Biochemist: The target is transcription elongation factor GreA from the Microgenomates group, possibly just one domain of it: MSDQYNLSQEGYDKLIKELDELKNDKRPQAVQRLATARSMGDLSENSEYTAAKDDLGLIDSRIMEIEQIAQNAHIVEHHAGESTVQIGNKVLVKSDDSEELYHIVGEFEADITAGKISESSPIGKALLGAKVGTTVSVTIPAGTVTYKVVKID

The starting design is a 64-residue minibinder: MRRRRARLWERLARTLKHFKSNLEADREFVRSLSPEELEVAAEVYEFFLGPRARRYFEELIRER

The predicted pose of the binder on its target:
């Protein structure tokens, strides 16, 4: 069986906080919503019941996923002064007309809106091992995406 | 043309970088896209977040 998930300490702490919120706040609310919708009687045509059931299912699935990650977590710390991109680094890259700061994280921490890209994604794989000043290219069906590594933090 | 698809990629990537994701928002996003846009959005999901995220997005497509 796969016996570890690589996480930063910050990533692990955020997952534990999310788990607590799901168990103690979100799930009780979803259960109450489902119970209220069920009490209205016409379950076959009740869109609120369907939405409530779906929400509870997603909450339960996320709880199970976080518990599995936490049970198998391997905390990985990055060290300042690295000469190549490694997991946990924040990498400033330059594309055609913009600069972007990407944080290379484990796949369960990935969040594009926070700039966290997965180590297992095409962009993450291409950046891992790269040095400052080099250019990495990723081929996708739409063409080629190219990034210059400007800075590693 | 490949240029058109690349520009679609860029627009969808920009959208997803600013998108507050939750299940209902993700479902609404899927419903707003054409078949070509759905294919490109799946590629964007995988590009940044990996194959698990792509499978999640593809499951939402099948649900619509």
């Amino acid at each position: 069986m796969s016996d570890q998930y690589n996480l930063s300490q910050e990533g692990y702490d955020k997952l534990i906080k999310e788990l607590d919120e799901l168990k103690n706040d979100k799930r009780p609310q979803a259960v109450q919503r489902l119970a209220t919708a069920r009490s209205m009687g016409d379950l076959s045509e009740n869109s609120e019941y369907t939405a409530a059931k779906d929400d509870l299912g997603l909450i339960d699935s996320r709880i199970m996923e976080i518990e599995q990650i936490a049970q198998n977590a391997h905390i990985v710390e990055h060290h300042a002064g690295e000469s190549t991109v490694q997991i946990g680094n924040k990498v400033l890259v330059k594309s055609d007309d913009s600069e972007e700061l990407y944080h290379i994280v484990g796949e369960f921490e990935a969040d594009i809106t926070a700039g966290k890209i997965s180590e297992s994604s095409p962009i993450g794989k291409a950046l891992l091992g790269a040095k400052v000043g080099t250019t990495v290219s990723v081929t996708i069906p739409a063409g080629t995406v190219t990034y210059k590594v400007v800075k590693i933090d | 043309m490949r240029r058109r698809r690349a520009r679609l990629w860029e627009r969808l990537a920009r959208t997803l970088k600013h998108f507050k994701s939750n299940l209902e928002a993700d479902r609404e996003f899927v419903r707003s896209l054409s078949p070509e846009e759905l294919e490109v959005a799946a590629e964007v999901y995988e590009f940044f977040l990996g194959p698990r995220a792509r499978r999640y997005f593809e499951e939402l497509i099948r649900e619509r």

Where do they meet?

Structural biologist: Binder Phe47, Phe48 and Leu49, on helix 3, cover a hydrophobic patch that includes target Tyr102, Ile112, Ile123 and Ile140. Helix 1 lies alongside, its Lys17 forming a salt bridge with target Glu100. All structures and changes in binding here are computed predictions, unconfirmed by experiment.

Biochemist: What happens with the binder swaps p.Glu43Phe and p.Phe47Val?

Structural biologist: On helix 3, Glu43 rests against target Pro141. Binder Phe47 nestles among target Ile123, Val138, Ile140, Val145 and Tyr147, with backbone hydrogen bonds to target Ser121 and Ile123. The modelled interface deteriorates sharply, and no reliable placement emerges. Valine is probably too short to replace the ring, though either swap could be responsible.

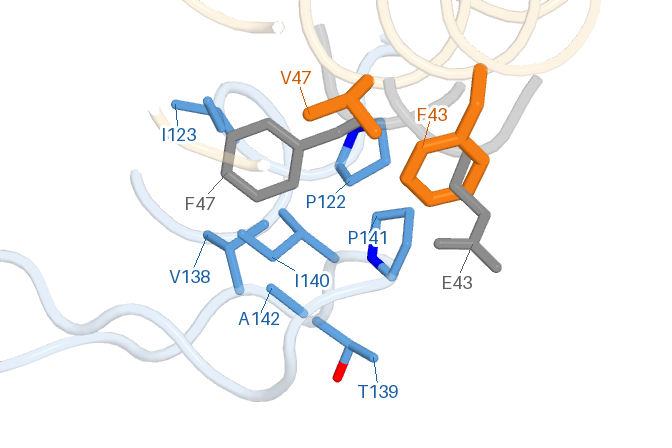
The swaps p.Phe47Val and p.Glu43Phe near target Ile123, Ile140 and Pro141, with old side chains gray, new ones orange and target residues blue. Dashes in these pictures mark polar contacts in a single prediction; the description keeps to bonds found in a majority of the models.

Biochemist: And p.Leu16Ile, p.Leu23Gln and p.Phe48Asn?

Structural biologist: Leu16 on helix 1 grazes target Ile112 and Thr113, and Leu23 on helix 2 has no lasting contact. Binder Phe48 lies against target Tyr102, Ile112, Ile117 and Ile123, its backbone hydrogen-bonded to target Ser118 and Ser121. This variant is far less likely to bind, by the model, which cannot settle on its position. I suspect that small, polar asparagine suits the greasy patch poorly, but its effect isn't isolated.

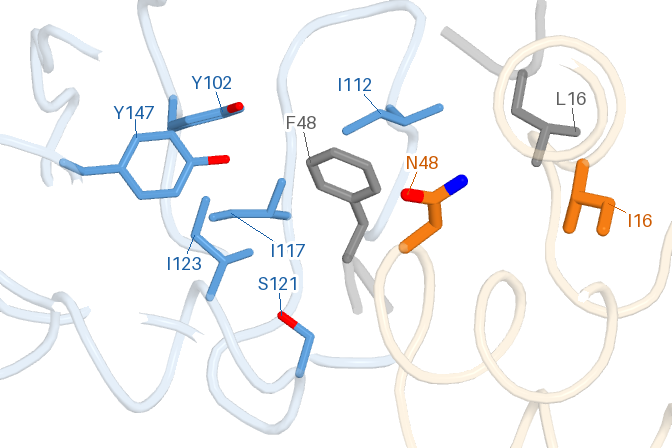
The swaps p.Phe48Asn and p.Leu16Ile, with target Tyr102, Ile112, Ile117 and Ile123.

Biochemist: What about p.Arg2Tyr, p.Leu16Phe and p.Leu49Asp?

Structural biologist: Arg2 on helix 1 brushes target Ala142, binder Leu16 is similarly peripheral, and binder Leu49 covers target Ala110, Asp111 and Ile112. The modelled interface deteriorates. Binder Tyr2 finds no partner and Phe16 leans on target Ile112, while binder Asp49 only skims target Ile112 and Ser121. Binder Lys17 loses its hydrogen bond to target Tyr102, and the contacts of binder Phe47 and Phe48 thin out. A carboxylate beside target Asp111 plausibly trades packing for repulsion.

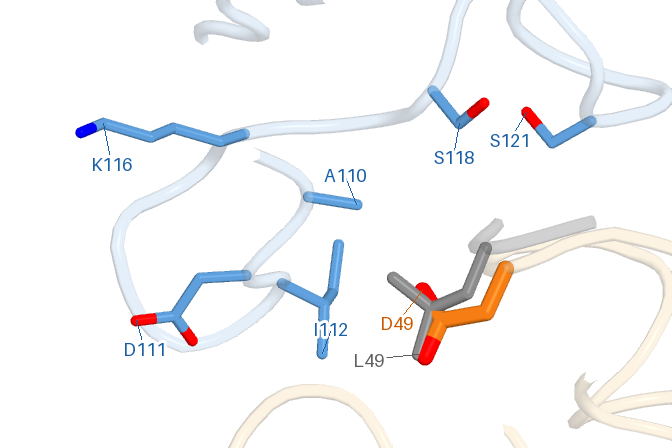
The swap p.Leu49Asp beside target Ala110, Asp111 and Ile112.

Biochemist: How do p.Ala6Met and p.Glu63Arg fare?

Structural biologist: Ala6 on helix 1 just reaches target Ala142, and Glu63 on helix 4 has no regular partner. The modelled interface improves, making this the best design so far, and both swaps carry forward. Binder Met6 lies across target Ile140, Ala142 and Gly143, while binder Arg63 brushes target Asp54 and Leu58. Methionine may bury more surface, and arginine may suit that acidic helix; I can't divide the credit.

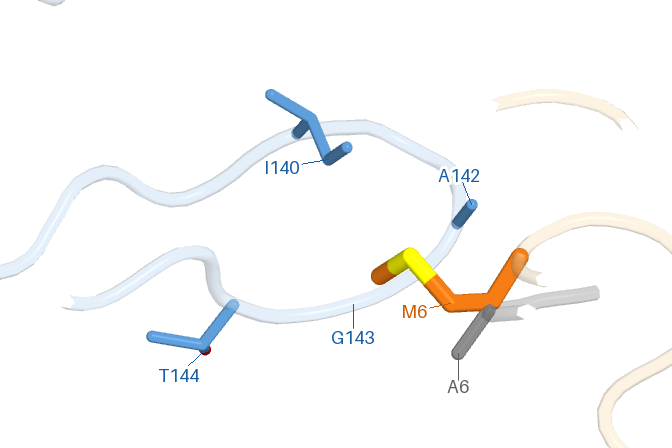
The swap p.Ala6Met beside target Ile140, Ala142 and Gly143.

Biochemist: On that background, what do p.Leu23Ala, p.Leu49Phe and p.Arg52Tyr do?

Structural biologist: Binder Leu23 now meets target Leu58, and binder Leu49 sits as before. Arg52 on helix 4 forms a salt bridge with target Glu65 and rests on target Glu107 and Phe108. By the model, this variant is much less likely to bind. In the binder, Ala23 loses contact, Phe49 keeps leucine's partners, and Tyr52 merely grazes target Glu107. The lost charge pairing and packing are likely causes.

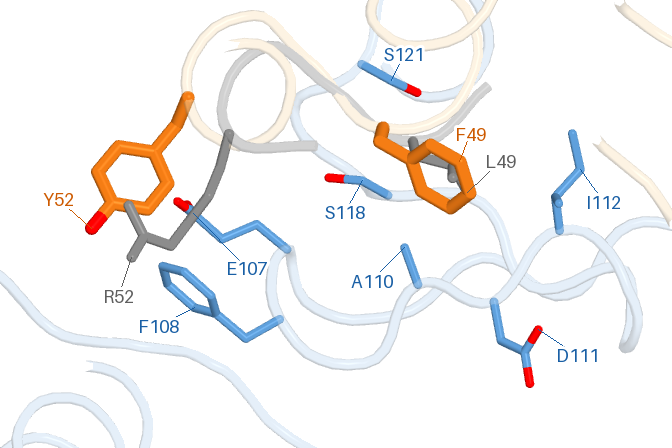
The swaps p.Leu49Phe and p.Arg52Tyr, with target Glu107, Phe108, Asp111 and Ile112.

Biochemist: What of p.Arg5Lys with p.Phe47Leu?

Structural biologist: Arg5 on helix 1 lies against target Ala142, and binder Phe47 occupies the pocket around target Ile123. The modelled interface deteriorates severely, leaving no trustworthy pose. Leucine is hydrophobic too, so the pocket may need the ring's size and flatness, although the lysine could contribute.

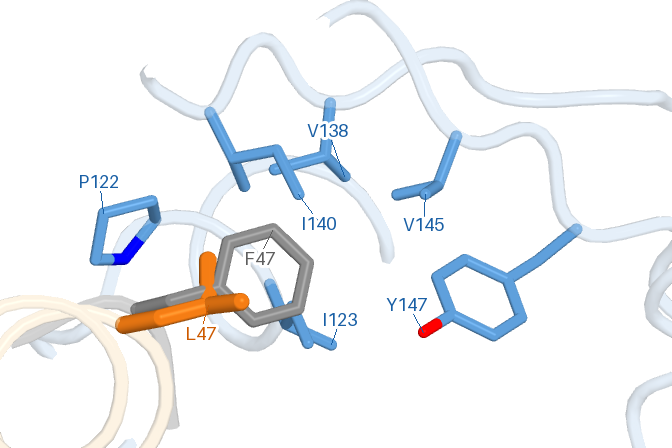
The swap p.Phe47Leu among target Ile123, Val138, Ile140, Val145 and Tyr147.

Biochemist: And p.Arg27Gln with p.Glu59Phe?

Structural biologist: Arg27 on helix 2 makes a salt bridge with target Asp55; Glu59 on helix 4 makes no consistent contact. The modelled interface holds about level, and neither swap is kept. Binder Gln27 disengages, but binder Arg63 takes over the bridge and Phe59 meets target Leu58, which may offset the loss.

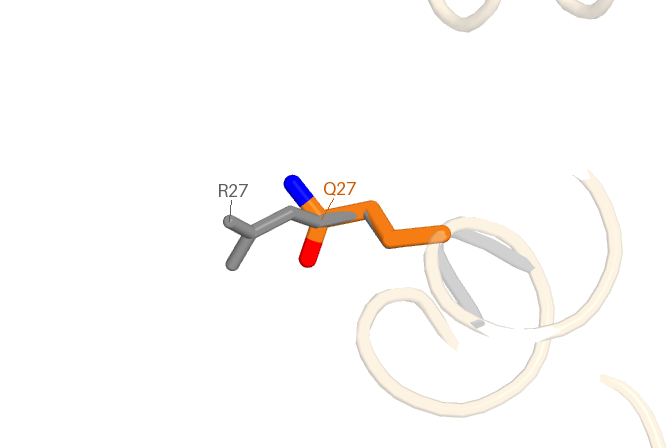
The swap p.Arg27Gln, with the old binder laid onto the new pose and no target residue near enough to draw.

Biochemist: What comes of p.Arg27Ile, p.Phe47Leu and p.Gly50Asn?

Structural biologist: Binder Arg27 and Phe47 have the partners just described, and Gly50, in the loop after helix 3, skims target Ser118, Ser120 and Ser121. Binding becomes far less likely, by the model, and the binder's position is uncertain. Both variants with Leu47 behave this way, which points to the missing ring without isolating it.

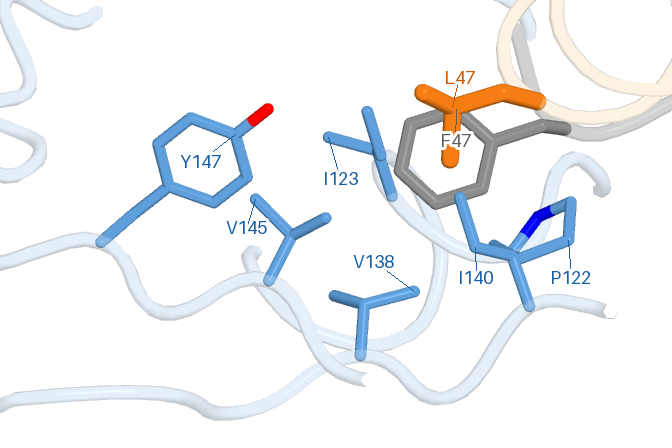
The swap p.Phe47Leu, with target Pro122, Ile123, Ile140 and Tyr147.

Biochemist: How about p.Met1Ser and p.Phe19Leu?

Structural biologist: Met1, at the binder's tip, has no stable contact, and its loop residue Phe19 lightly touches target Thr113. The variant is about as likely to bind, by the model, and is set aside. Binder Ser1 stays free and Leu19 keeps the same light touch, consistent with both being peripheral.

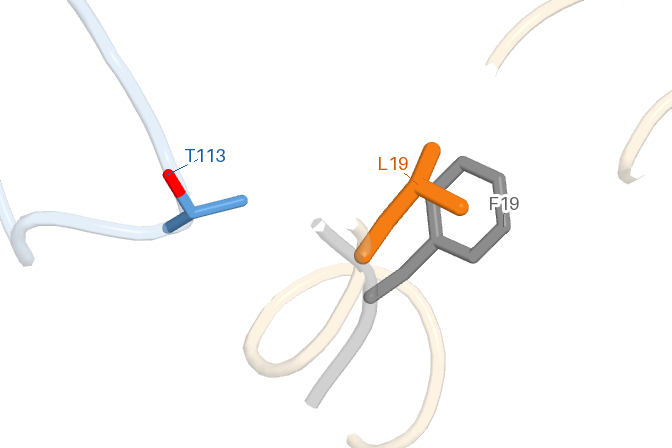
The swap p.Phe19Leu beside target Thr113.

Biochemist: What happens with p.Arg3Glu and p.Gly50Pro?

Structural biologist: Arg3 on helix 1 doesn't engage the target, while binder Gly50 lies by the target's serines. The modelled interface deteriorates greatly. Binder Glu3 remains unengaged, and Pro50 presses on target Glu107 and Ser118. However, binder Phe48 loses target Ile117 and its backbone bond to target Ser118, and binder Leu49 loses target Ala110. Rigid proline probably distorts the turn that positions them.

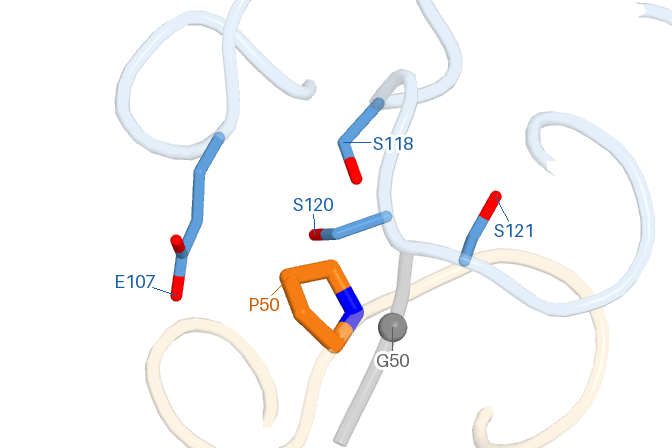
The swap p.Gly50Pro, with target Glu107, Ser118, Ser120 and Ser121.

Biochemist: And p.Met1Ser, p.Thr15Ile and p.Phe19Leu together?

Structural biologist: Thr15 on helix 1, like binder Met1, has no persistent contact, and Phe19 grazes target Thr113. This variant is more likely to bind, by the model, and becomes the best design so far, with all three swaps kept. The new side chains add no contacts, but binder loop residue Ser21 gains hydrogen bonds to target Asp111 and Thr113. Since the other two swaps are neutral as a pair, Ile15 appears to make the difference in their company. It may settle the nearby loop, though the contacts don't show how.

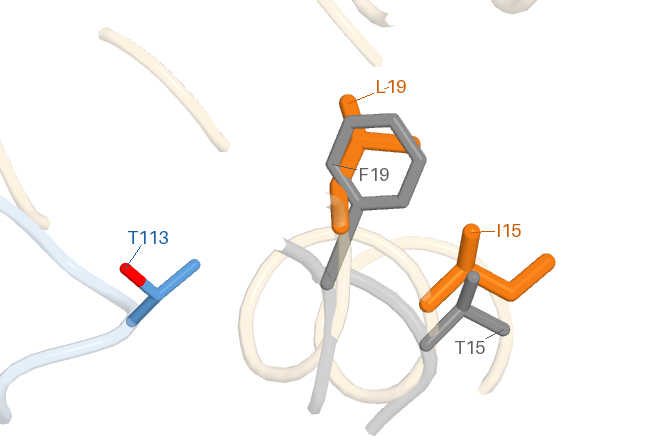
The swaps p.Phe19Leu and p.Thr15Ile, with target Thr113.

Biochemist: What do p.Ser21Val, p.Phe48Tyr and p.Glu59Leu do?

Structural biologist: In the binder, Ser21 makes those hydrogen bonds, Phe48 fills its hydrophobic site, and Glu59 is unpaired with the target. The modelled interface deteriorates. Binder Val21 rests on target Thr113 without the bonds, binder Tyr48 preserves phenylalanine's contacts, and Leu59 reaches target Leu58. Losing serine's hydroxyl is the most visible explanation, but burying tyrosine's could also cost something.

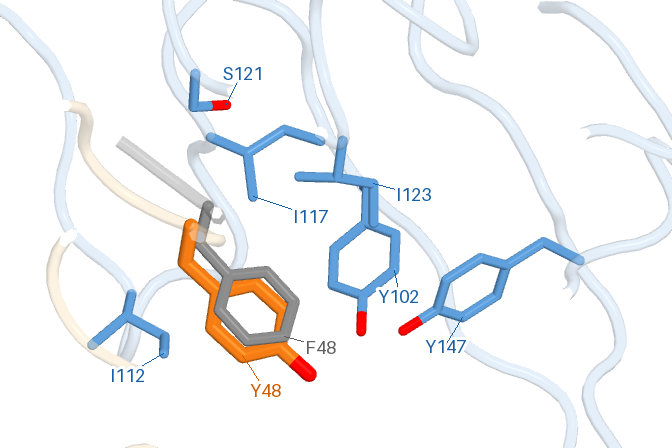
The swap p.Phe48Tyr among target Tyr102, Ile112, Ile117 and Ile123.

Biochemist: What about p.Trp9Phe and p.Ile61Val?

Structural biologist: Trp9 on helix 1 covers target Ile140 and Val145; Ile61 on helix 4 has no regular target partner. The modelled interface is neither clearly better nor worse, so neither swap stays. Binder Phe9 retains target Ile140 while binder Met6 picks up target Val145, perhaps compensating for the smaller ring.

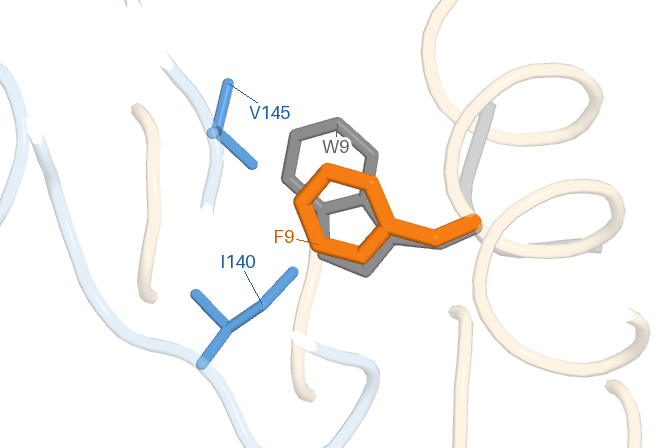
The swap p.Trp9Phe beside target Ile140 and Val145.

Biochemist: How do p.Arg2Tyr and p.Phe48Leu fare?

Structural biologist: Binder Arg2 skims target Pro141 and Ala142, and binder Phe48 sits among target Tyr102 and the neighbouring isoleucines. The model makes this variant much less likely to bind. Binder Tyr2 settles against target Ala142, but binder Leu48 keeps only target Ile112 and the backbone bond to target Ser121. Leucine seems unable to span the site as the ring does.

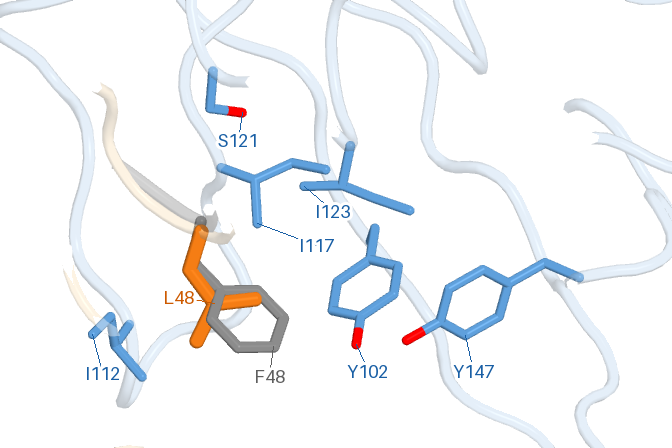
The swap p.Phe48Leu, with target Tyr102, Ile112, Ile117 and Ser121.

Biochemist: And p.Trp9Phe, p.Leu16Ile and p.Val30Ala?

Structural biologist: Binder Trp9 lies on target Ile140 and Val145, binder Leu16 brushes target Ile112 and Thr113, and Val30 on helix 2 has no lasting contact. Binding is about equally likely, by the model, and the best design so far stands. In the binder, Ile16 and Ala30 behave like their predecessors, and Phe9 and Met6 again share tryptophan's partners. Binder Ser21 loses its bond to target Asp111, suggesting that this particular bond is dispensable.

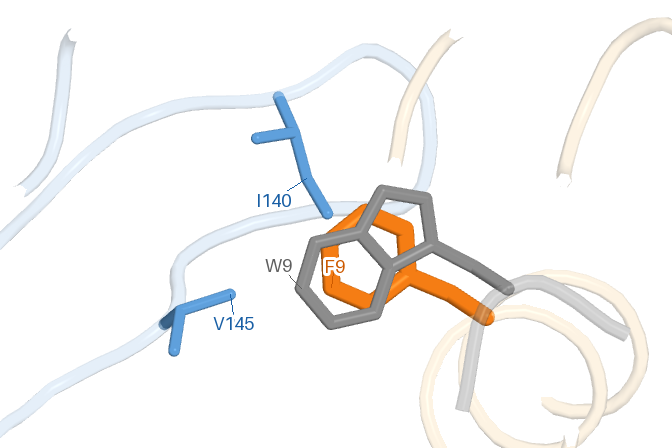
The swap p.Trp9Phe, with target Ile140 and Val145.

Biochemist: What comes of p.Phe48Leu, p.Pro51Tyr and p.Leu60Phe?

Structural biologist: Binder Phe48 holds its site by target Tyr102. On helix 4, Pro51 just reaches target Ser120, and binder Leu60 has no consistent partner. The modelled interface deteriorates steeply. Binder Tyr51 gains a hydrogen bond to target Glu65 and packing with target Glu107 and Phe108, while binder Phe60 adds no contact. Binder Met6 and Tyr45 also gain packing. But binder Leu48 loses target Ile117, Ser118 and Ile123, binder Ser21 loses its hydrogen bonds, and binder Leu49 leaves target Ala110. Gains around the edge apparently cannot repay losses at the centre.

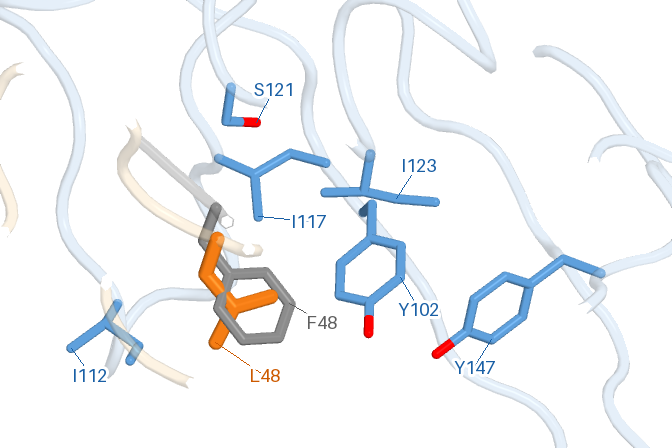
The swap p.Phe48Leu among target Tyr102, Ile112, Ile117 and Ile123.

Biochemist: Which design comes out best overall?

Structural biologist: The one carrying p.Met1Ser, p.Ala6Met, p.Thr15Ile, p.Phe19Leu and p.Glu63Arg: SRRRRMRLWERLARILKHLKSNLEADREFVRSLSPEELEVAAEVYEFFLGPRARRYFEELIRRR

It is far more likely to bind than the starting design, by the model, and its interface is predicted with confidence.

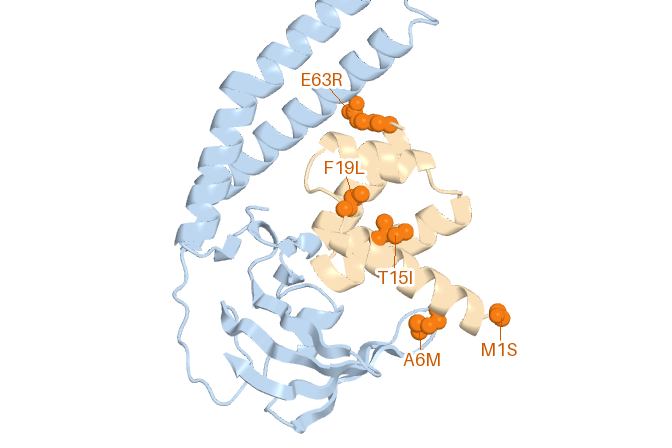
The whole final complex, with the target pale blue, the binder pale orange and side chains that differ from the start as orange spheres.

Biochemist: So what does this target want from a binder?

Structural biologist: The predictions favor phenylalanines at binder positions 47 and 48, filling the hydrophobic sites around target Ile123 while their backbone bonds to target Ser118, Ser121 and Ile123. Beside them, they favor leucine at 49 and a flexible glycine at 50.

On helix 1, they favor methionine at 6 and an aromatic ring at 9 against target Ile140, with isoleucine at 15 apparently helping indirectly. Around the rim, the preferred design pairs binder Ser21 with target Thr113, binder Leu23 and Arg63 with target Leu58, and binder Lys17, Arg27 and Arg52 with target Glu100, Asp55 and Glu65, respectively.

They disfavor variants with smaller side chains at 47 or 48, an acid at 49, proline at 50, or loss of Ser21's hydroxyl or Arg52's charge. Those swaps all come with others, so each warning is an inference, and the best supported is to keep both central rings.